# Tuning a minibinder against ribosomal protein bS16

The target is bS16, a protein of the bacterial small ribosomal subunit: MVKLRLQRTGTKHDPHYRIVAADSRSPRDGKFVDIVGHYHPAQIKEQTTFNKEKILTWLKNGAQPTGTVLNLFKNAGIWAEYKTTLKK

The starting design is a 93-residue minibinder: GFEEMYRTIRRYFRLTERLLKRAKSPKNKKAARDMLNFIRYIRNQIEAMERELKEHPDEVSEDEKEEMSSFADDLMRAMKRNYRRLRRKVLSE

Modelled complex:
């Protein structure tokens, strides 16, 4: 099963995250198959950057976001857009 | 736990409201308002974590719990650091 999850990069004092598609059996910091976004928690504005096309494609193919990533998608309107594509 | 994080978030929100009232320049007033919105954003993320753990406890892996913990720690540190930077700017007016 493929998960959409956070991979922490950057330093302890300047944290940065990738949002990655990875096999659920892979270690958290291990191999991934795709990068679909970035998150920078220290920024006051524009904390997230998403590749919407990649995200929607992975979701359509059955990838499951973690709860944290799902909330990021909901706040960005991506989850609502994905649900619209399921009505067909 | 979550209750300690919520208390800390509320404390920094009140501290930032005080800085907004003390700020003299339009630039620092805007920075304080942006900081208040940033704190609200952090609270939203922490609340979402608590909801996931409460509603889906058996579906949250140990790796996901570590992800949540690291993410929460980073947010709380960012809040405190950004508050101190703002305070320095406001108090130097």
């Amino acid at each position: 099963m493929v998960k959409l999850r956070l991979q922490r990069t950057g330093t302890k004092h300047d944290p940065h995250y990738r949002i990655v598609a990875a096999d659920s059996r892979s270690p958290r910091d291990g191999k991934f198959v795709d990068i679909v976004g970035h998150y920078h928690p220290a920024q006051i504005k524009e904390q997230t950057t998403f590749n919407k096309e990649k995200i929607l494609t992975w979701l359509k193919n059955g990838a499951q976001p973690t709860g944290t990533v799902l909330n990021l998608f909901k706040n960005a309107g991506i989850w609502a857009e994905y649900k619209t594509t399921l009505k067909k | 736990g979550f209750e300690e994080m919520y208390r800390t978030i509320r404390r920094y929100f009140r501290l930032t409201e005080r800085l907004l009232k003390r700020a003299k320049s339009p630039k620092n007033k805007k920075a304080a308002r942006d900081m208040l919105n940033f704190i609200r954003y952090i609270r939203n993320q922490i609340e979402a974590m608590e909801r996931e753990l409460k509603e889906h406890p058996d579906e949250v892996s140990e790796d996901e719990k570590e992800e949540m913990s690291s993410f929460a720690d980073d947010l709380m540190r960012a809040m405190k650091r950004n508050y101190r930077r703002l305070r320095r700017k406001v108090l130097s007016e």

The binder meets the target with its second and third helices. Helix 2 lies against the target's helix at G67 to N75 and its loop at Q43 to Q47. Helix 3 crosses a largely nonpolar patch formed by target L6, P15, Y17, Y39 and P41, with the target's positively charged R8 and R28 nearby.

All structures and binding outcomes here are computed rather than measured, so they may be mistaken. Each mutant is compared with its parent, the best design up to that point.

## 1. D74E

Does D74E, in helix 3, bind less well than the parent? Yes, it is predicted to bind far less well. Glutamate keeps the salt bridge to target R8 and the packing against target P15, Y17 and P41, but loses aspartate's hydrogen bond to Y17. With charge unchanged, the extra length is the likely problem. D74 stays.

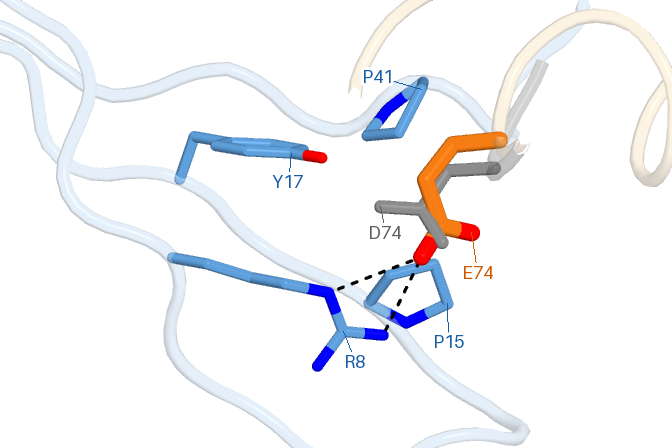
D74E with target R8, P15, Y17 and P41, showing the old side chain in gray, the new in orange and target residues in blue. Here and below, any dashes link polar atoms that lie close in one sampled model; the text goes by what most predictions agree on, which may be fewer bonds.

## 2. D74S

Is D74S an improvement or a regression? A predicted regression, though milder than D74E. Serine preserves the hydrogen bond to target Y17 but gives up the salt bridge to target R8 and some packing. The site seems to want both a negative charge and a short reach, which the retained aspartate supplies.

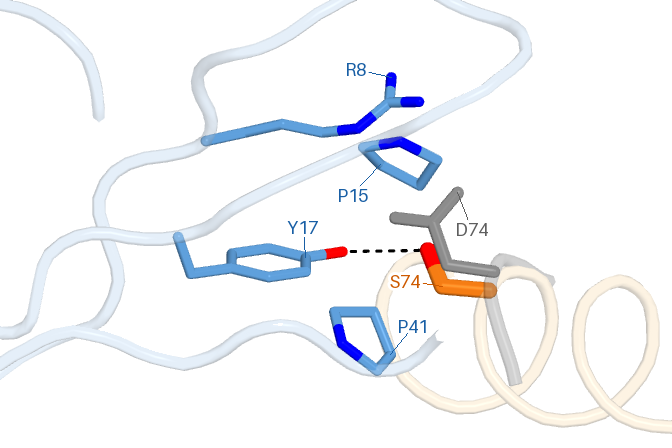
D74S beside target R8, P15, Y17 and P41.

## 3. D34W

What happens to binding with D34W in helix 2? It likely goes down, so the change is dropped. Aspartate forms a salt bridge with target K45, whereas tryptophan leans on target I44, which binder F38 stops touching. The new nonpolar contact apparently cannot repay those losses.

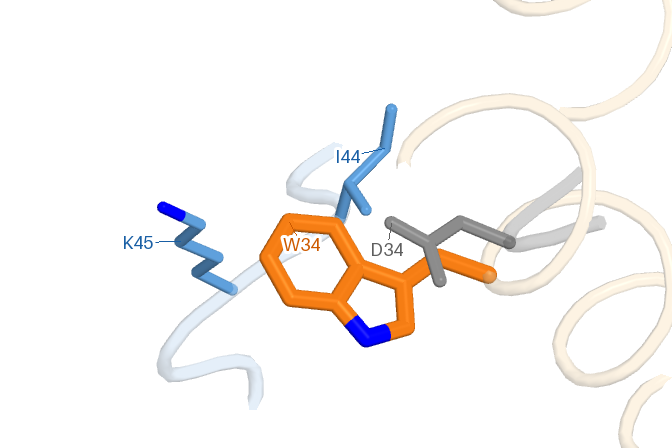
D34W near target I44 and K45.

## 4. E52Y

Does E52Y, in helix 2, favor binding or disfavor it? The prediction favors it, and this mutant becomes the parent. Both residues rest against target G67. Glycine leaves the backbone of a helix exposed, and a flat ring plausibly covers that surface better than a charged carboxylate does.

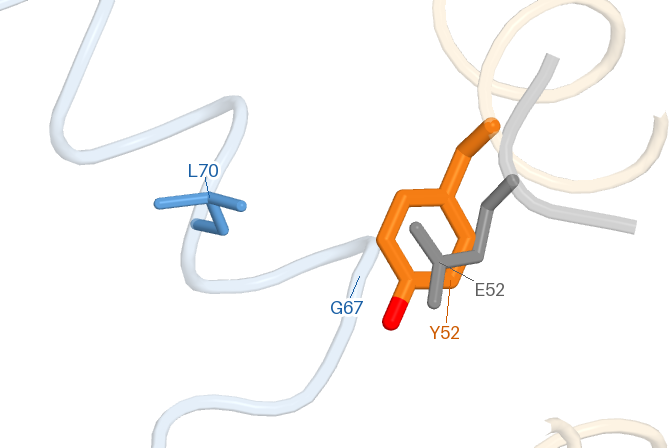
E52Y with target G67 and L70.

## 5. A78F

Does A78F, in helix 3, weaken binding? Yes, computed binding falls sharply, and alanine stays. Alanine touches target A42, while phenylalanine also reaches target P15 and P41. Meanwhile, binder S70 loses its hydrogen bond to target Y17, and binder D74 its packing there. The ring probably crowds a snug part of the interface.

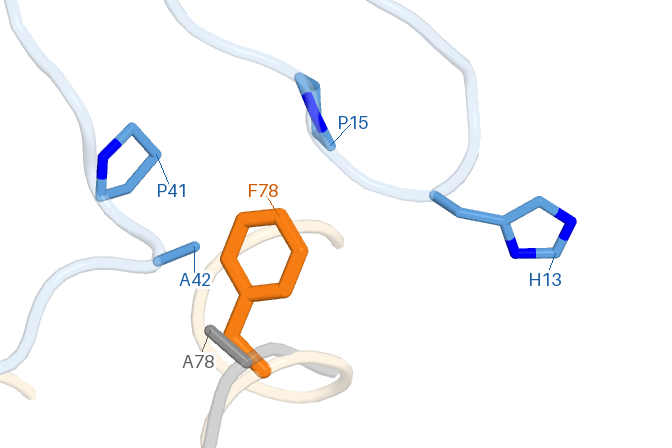
A78F among target H13, P15, P41 and A42.

## 6. R81V

Is R81V, further along helix 3, a step forward or back? Neither: it is modelled on par with the parent, which stands. Arginine donates a hydrogen bond to the backbone of target H13, and valine makes no lasting contact. That bond seems to be worth little.

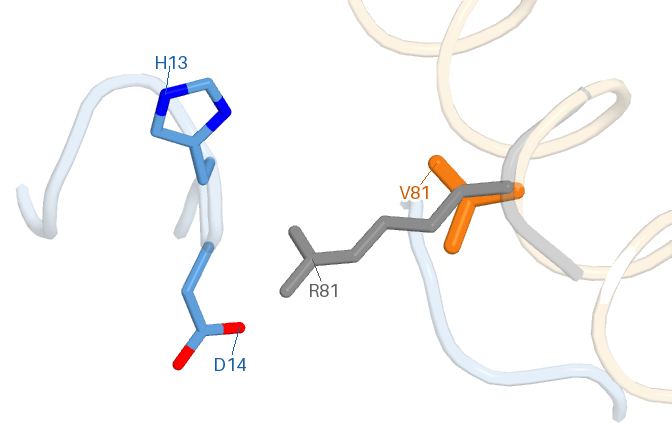
R81V near target H13 and D14.

## 7. R81P

What does R81P do to binding? It likely stays put, and arginine remains. The hydrogen bond to target H13 again disappears, with nothing in its place. Proline usually strains a helix, so its tolerance here further suggests that the interface depends little on this position.

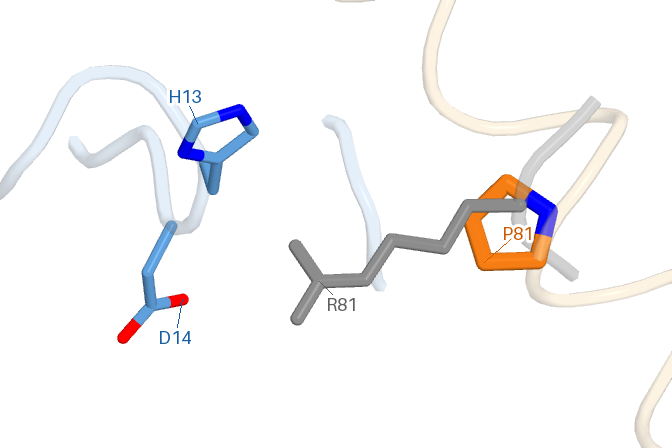
R81P near target H13 and D14.

## 8. K30E and Y41K

Do K30E and Y41K, both in helix 2, help or hinder binding? Together they are predicted to help, and both enter the parent. K30E replaces a positive charge near target K45 with a negative one, though the contact is only glancing. Y41K gives up a hydrogen bond to target Y39 and just brushes target I44 and Q47, while binder Q45 takes over bonding to Y39. Relief of charge repulsion is a plausible cause, but neither change is tested alone.

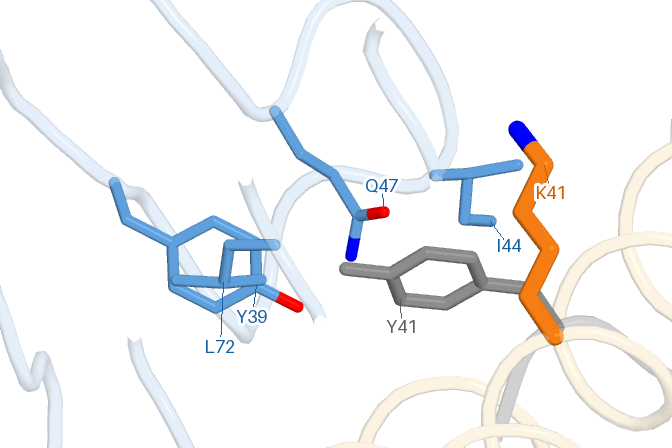
Y41K with target Y39, I44, Q47 and L72.

## 9. N82Y

Does N82Y, in helix 3, bind less well than the parent? Yes, according to the prediction, so it is set aside. Tyrosine keeps asparagine's hydrogen bond to the backbone of target A42 and its contact with target I44, and adds packing on A42. However, binder D34 and F38 lose packing on the same target loop, suggesting that the bulk disturbs its fit.

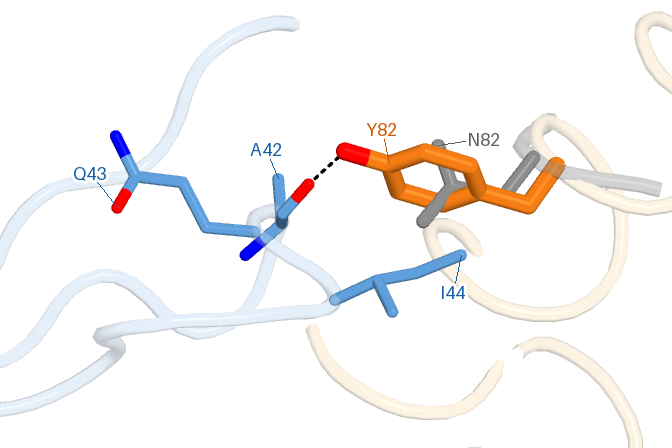
N82Y against target A42, Q43 and I44.

## 10. Y52F and D63Q

Is Y52F with D63Q an improvement or a regression? Neither: computed binding is about level, and the parent stands. Phenylalanine still covers target G67, hinting that tyrosine's hydroxyl is dispensable. In helix 3, glutamine settles against target P27 and R28, where aspartate only grazes R28, but binder E67 loses its hold on target L6. Gains and losses could be cancelling.

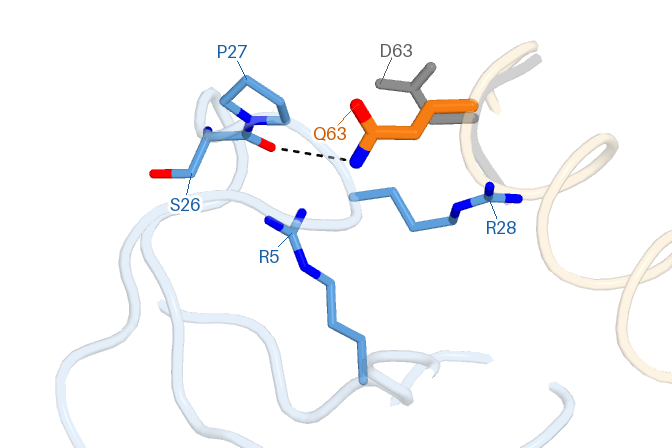
D63Q with target R5, S26, P27 and R28.

## 11. R77W

What happens to binding with R77W in helix 3? It is expected to hold steady, so the change is not kept. Arginine sits near the like charge of target R8, while tryptophan removes that pairing and lies against target H13 and P15. Both effects look helpful, so the contacts do not explain the flat result.

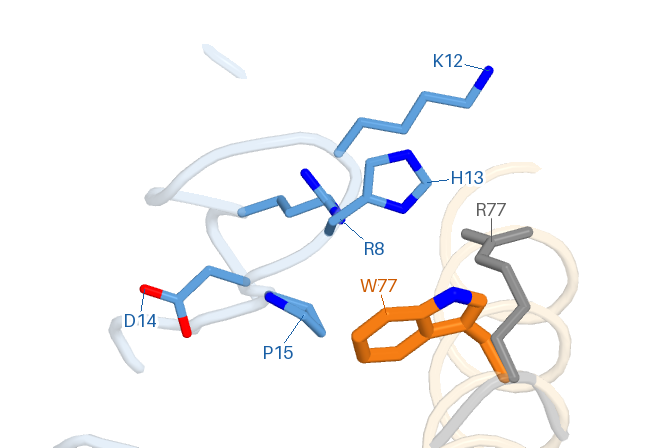
R77W among target R8, K12, H13, D14 and P15.

## 12. D34E and Q45I

Do D34E and Q45I, in helix 2, favor binding or disfavor it? Neither, the prediction suggests, and the parent is unchanged. Glutamate preserves the salt bridge to target K45. Isoleucine loses glutamine's hydrogen bond to target Y39 and only skims the surface, but binder L75 gains packing on Y39, perhaps compensating.

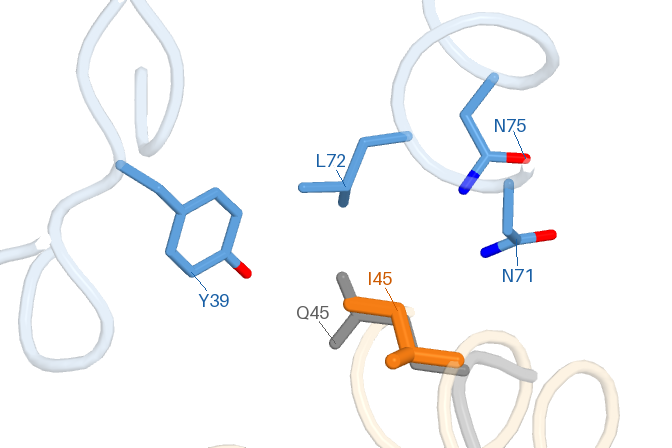
Q45I near target Y39, N71, L72 and N75.

## 13. E67T

Does E67T, in helix 3, bind less well? No, it is predicted to bind about as well, and the parent stands. Glutamate hydrogen-bonds to target T66 and the backbone of target L6, while threonine hardly reaches the target. New contacts elsewhere, including a hydrogen bond from binder N44 to target N75, may offset the loss.

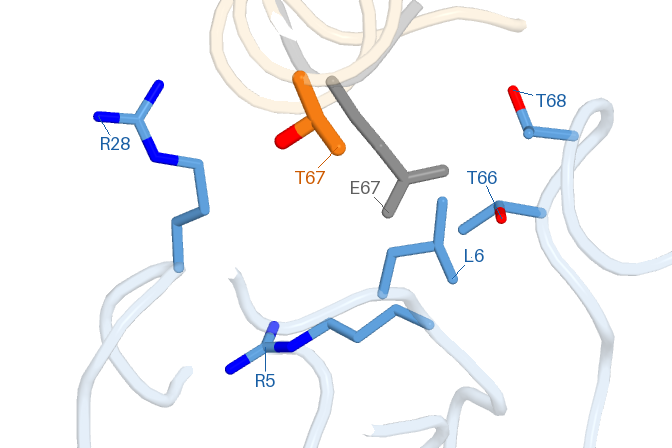
E67T with target R5, L6, R28, T66 and T68.

## 14. E64D

Is E64D, early in helix 3, a gain or a loss? Neither: modelled binding is on par, and glutamate stays. Aspartate still touches target T66 and hydrogen-bonds to the backbone of target G67, so either length seems to serve. Added contacts nearby, such as binder Y52 with target L70, bring no clear benefit.

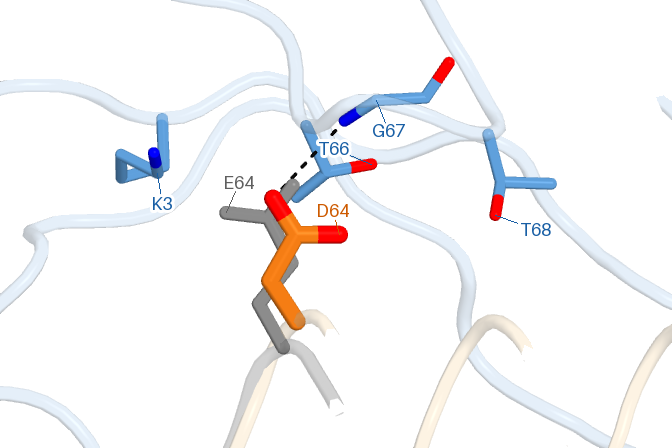
E64D beside target K3, T66, G67 and T68.

## 15. S70D

How does binding respond to S70D in helix 3? It likely stays where it is, and serine is retained. Serine lies at the fringe of target R8 and Y17, whereas aspartate forms a salt bridge with target R28. The cost of taking water away from those charges may cancel their attraction.

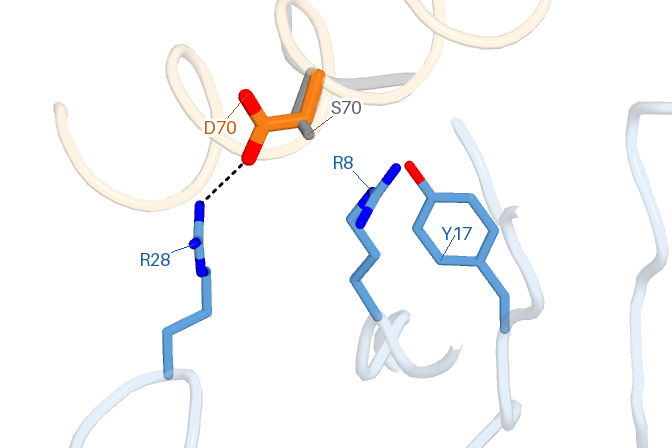
S70D with target R8, Y17 and R28.

## 16. E67Q and N82E

Do E67Q and N82E, in helix 3, help or hinder binding? They are predicted to hinder it, and both are dropped. Glutamine keeps the hydrogen bond to the backbone of target L6 but trades contact with target T66 for R28. The new glutamate still touches target I44 but loses the bond to the backbone of target A42. The tolerance of E67T casts suspicion on N82E, though the pair cannot settle it.

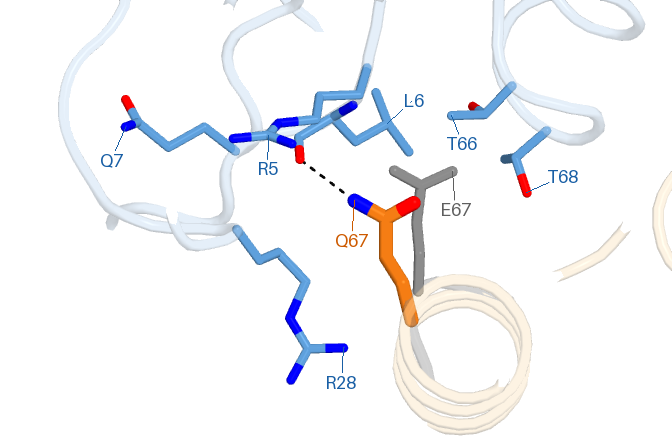
E67Q among target R5, L6, Q7, R28, T66 and T68.

## 17. A48V

Does A48V, in helix 2, weaken binding? Yes, computed binding falls, and alanine stays. Both side chains sit against target N71, so the contacts offer little explanation. Branched valine may fit this spot less comfortably, and it is generally less suited to helices.

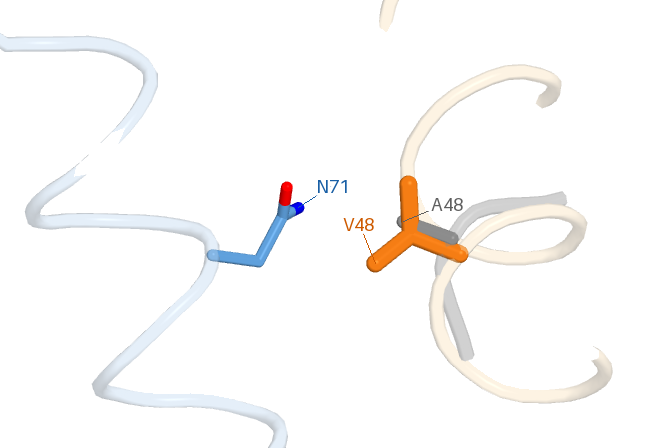
A48V against target N71.

## 18. F71L

Is F71L, in helix 3, an improvement or a regression? A predicted improvement, and it joins the parent. Leucine keeps contact with target Y17, Y39 and T68 and exchanges target L6 for P41, while its backbone gains a hydrogen bond to Y17. On helix 2, binder E30 gains a salt bridge to target K45, and binder N44 bonds to target N71 and N75. The smaller side chain may let both helices seat better.

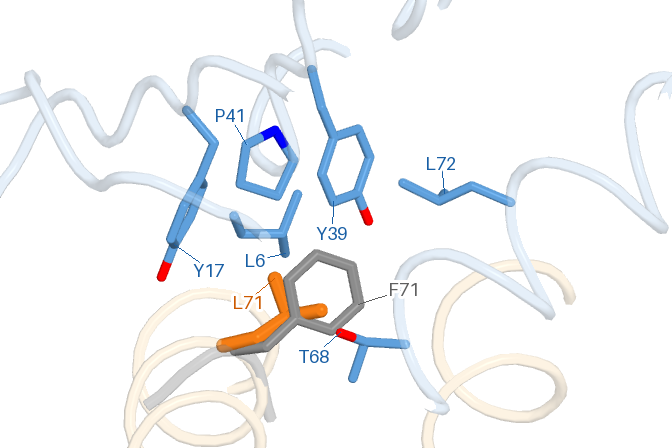
F71L among target L6, Y17, Y39, P41, T68 and L72.

## 19. N44H

What happens to binding with N44H in helix 2? It is expected to stay about the same, so the parent stands. Histidine loses asparagine's hydrogen bonds to target N71 and N75 and finds no stable partner. Those bonds may be worth little, or new contacts may compensate, including binder Q45 with target Y39.

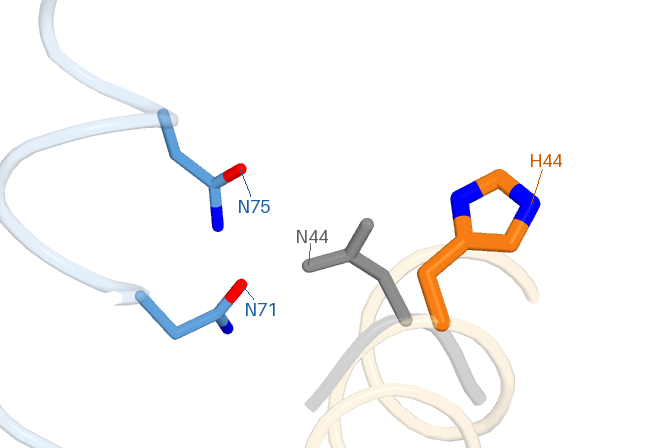
N44H near target N71 and N75.

## What bS16 wants from a binder

The best design carries K30E, Y41K, E52Y and F71L, and is predicted to bind far better than the start: GFEEMYRTIRRYFRLTERLLKRAKSPKNKEAARDMLNFIRKIRNQIEAMERYLKEHPDEVSEDEKEEMSSLADDLMRAMKRNYRRLRRKVLSE

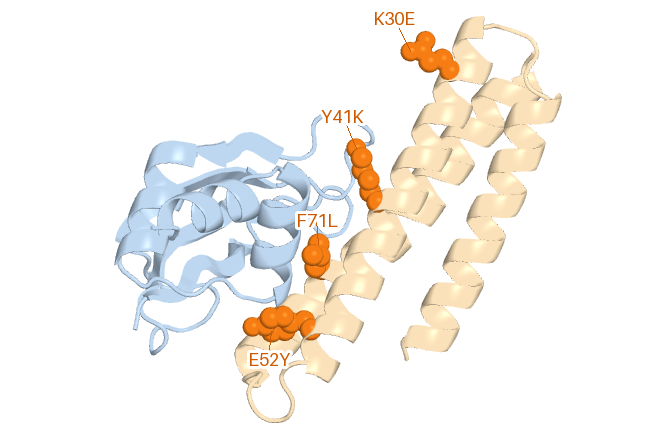
The final complex, with the target in pale blue, the binder in pale orange and side chains that differ from the start as orange spheres.

On binder helix 3, the predictions favor a close fit of modest side chains. Leucine suits position 71 better than phenylalanine, against target Y17, Y39 and P41. Position 74 prefers aspartate, which engages both target R8 and Y17. Alanine at 78 and asparagine at 82 suit the target loop around A42.

On binder helix 2, they favor an aromatic ring at 52 over target G67, alanine at 48 and an acid at 34 facing target K45. Glutamate at binder position 30 is favored in combination with lysine at 41. Binder positions 44, 64, 67, 70, 77 and 81 tolerate the single changes tried without gaining from them.

The predictions argue against lengthening or neutralizing binder D74, trading the acid at 34 for a large ring, and adding bulk at 48, 78 or 82. On this surface, the size and placement of a side chain appear to matter more than how much of the target it touches.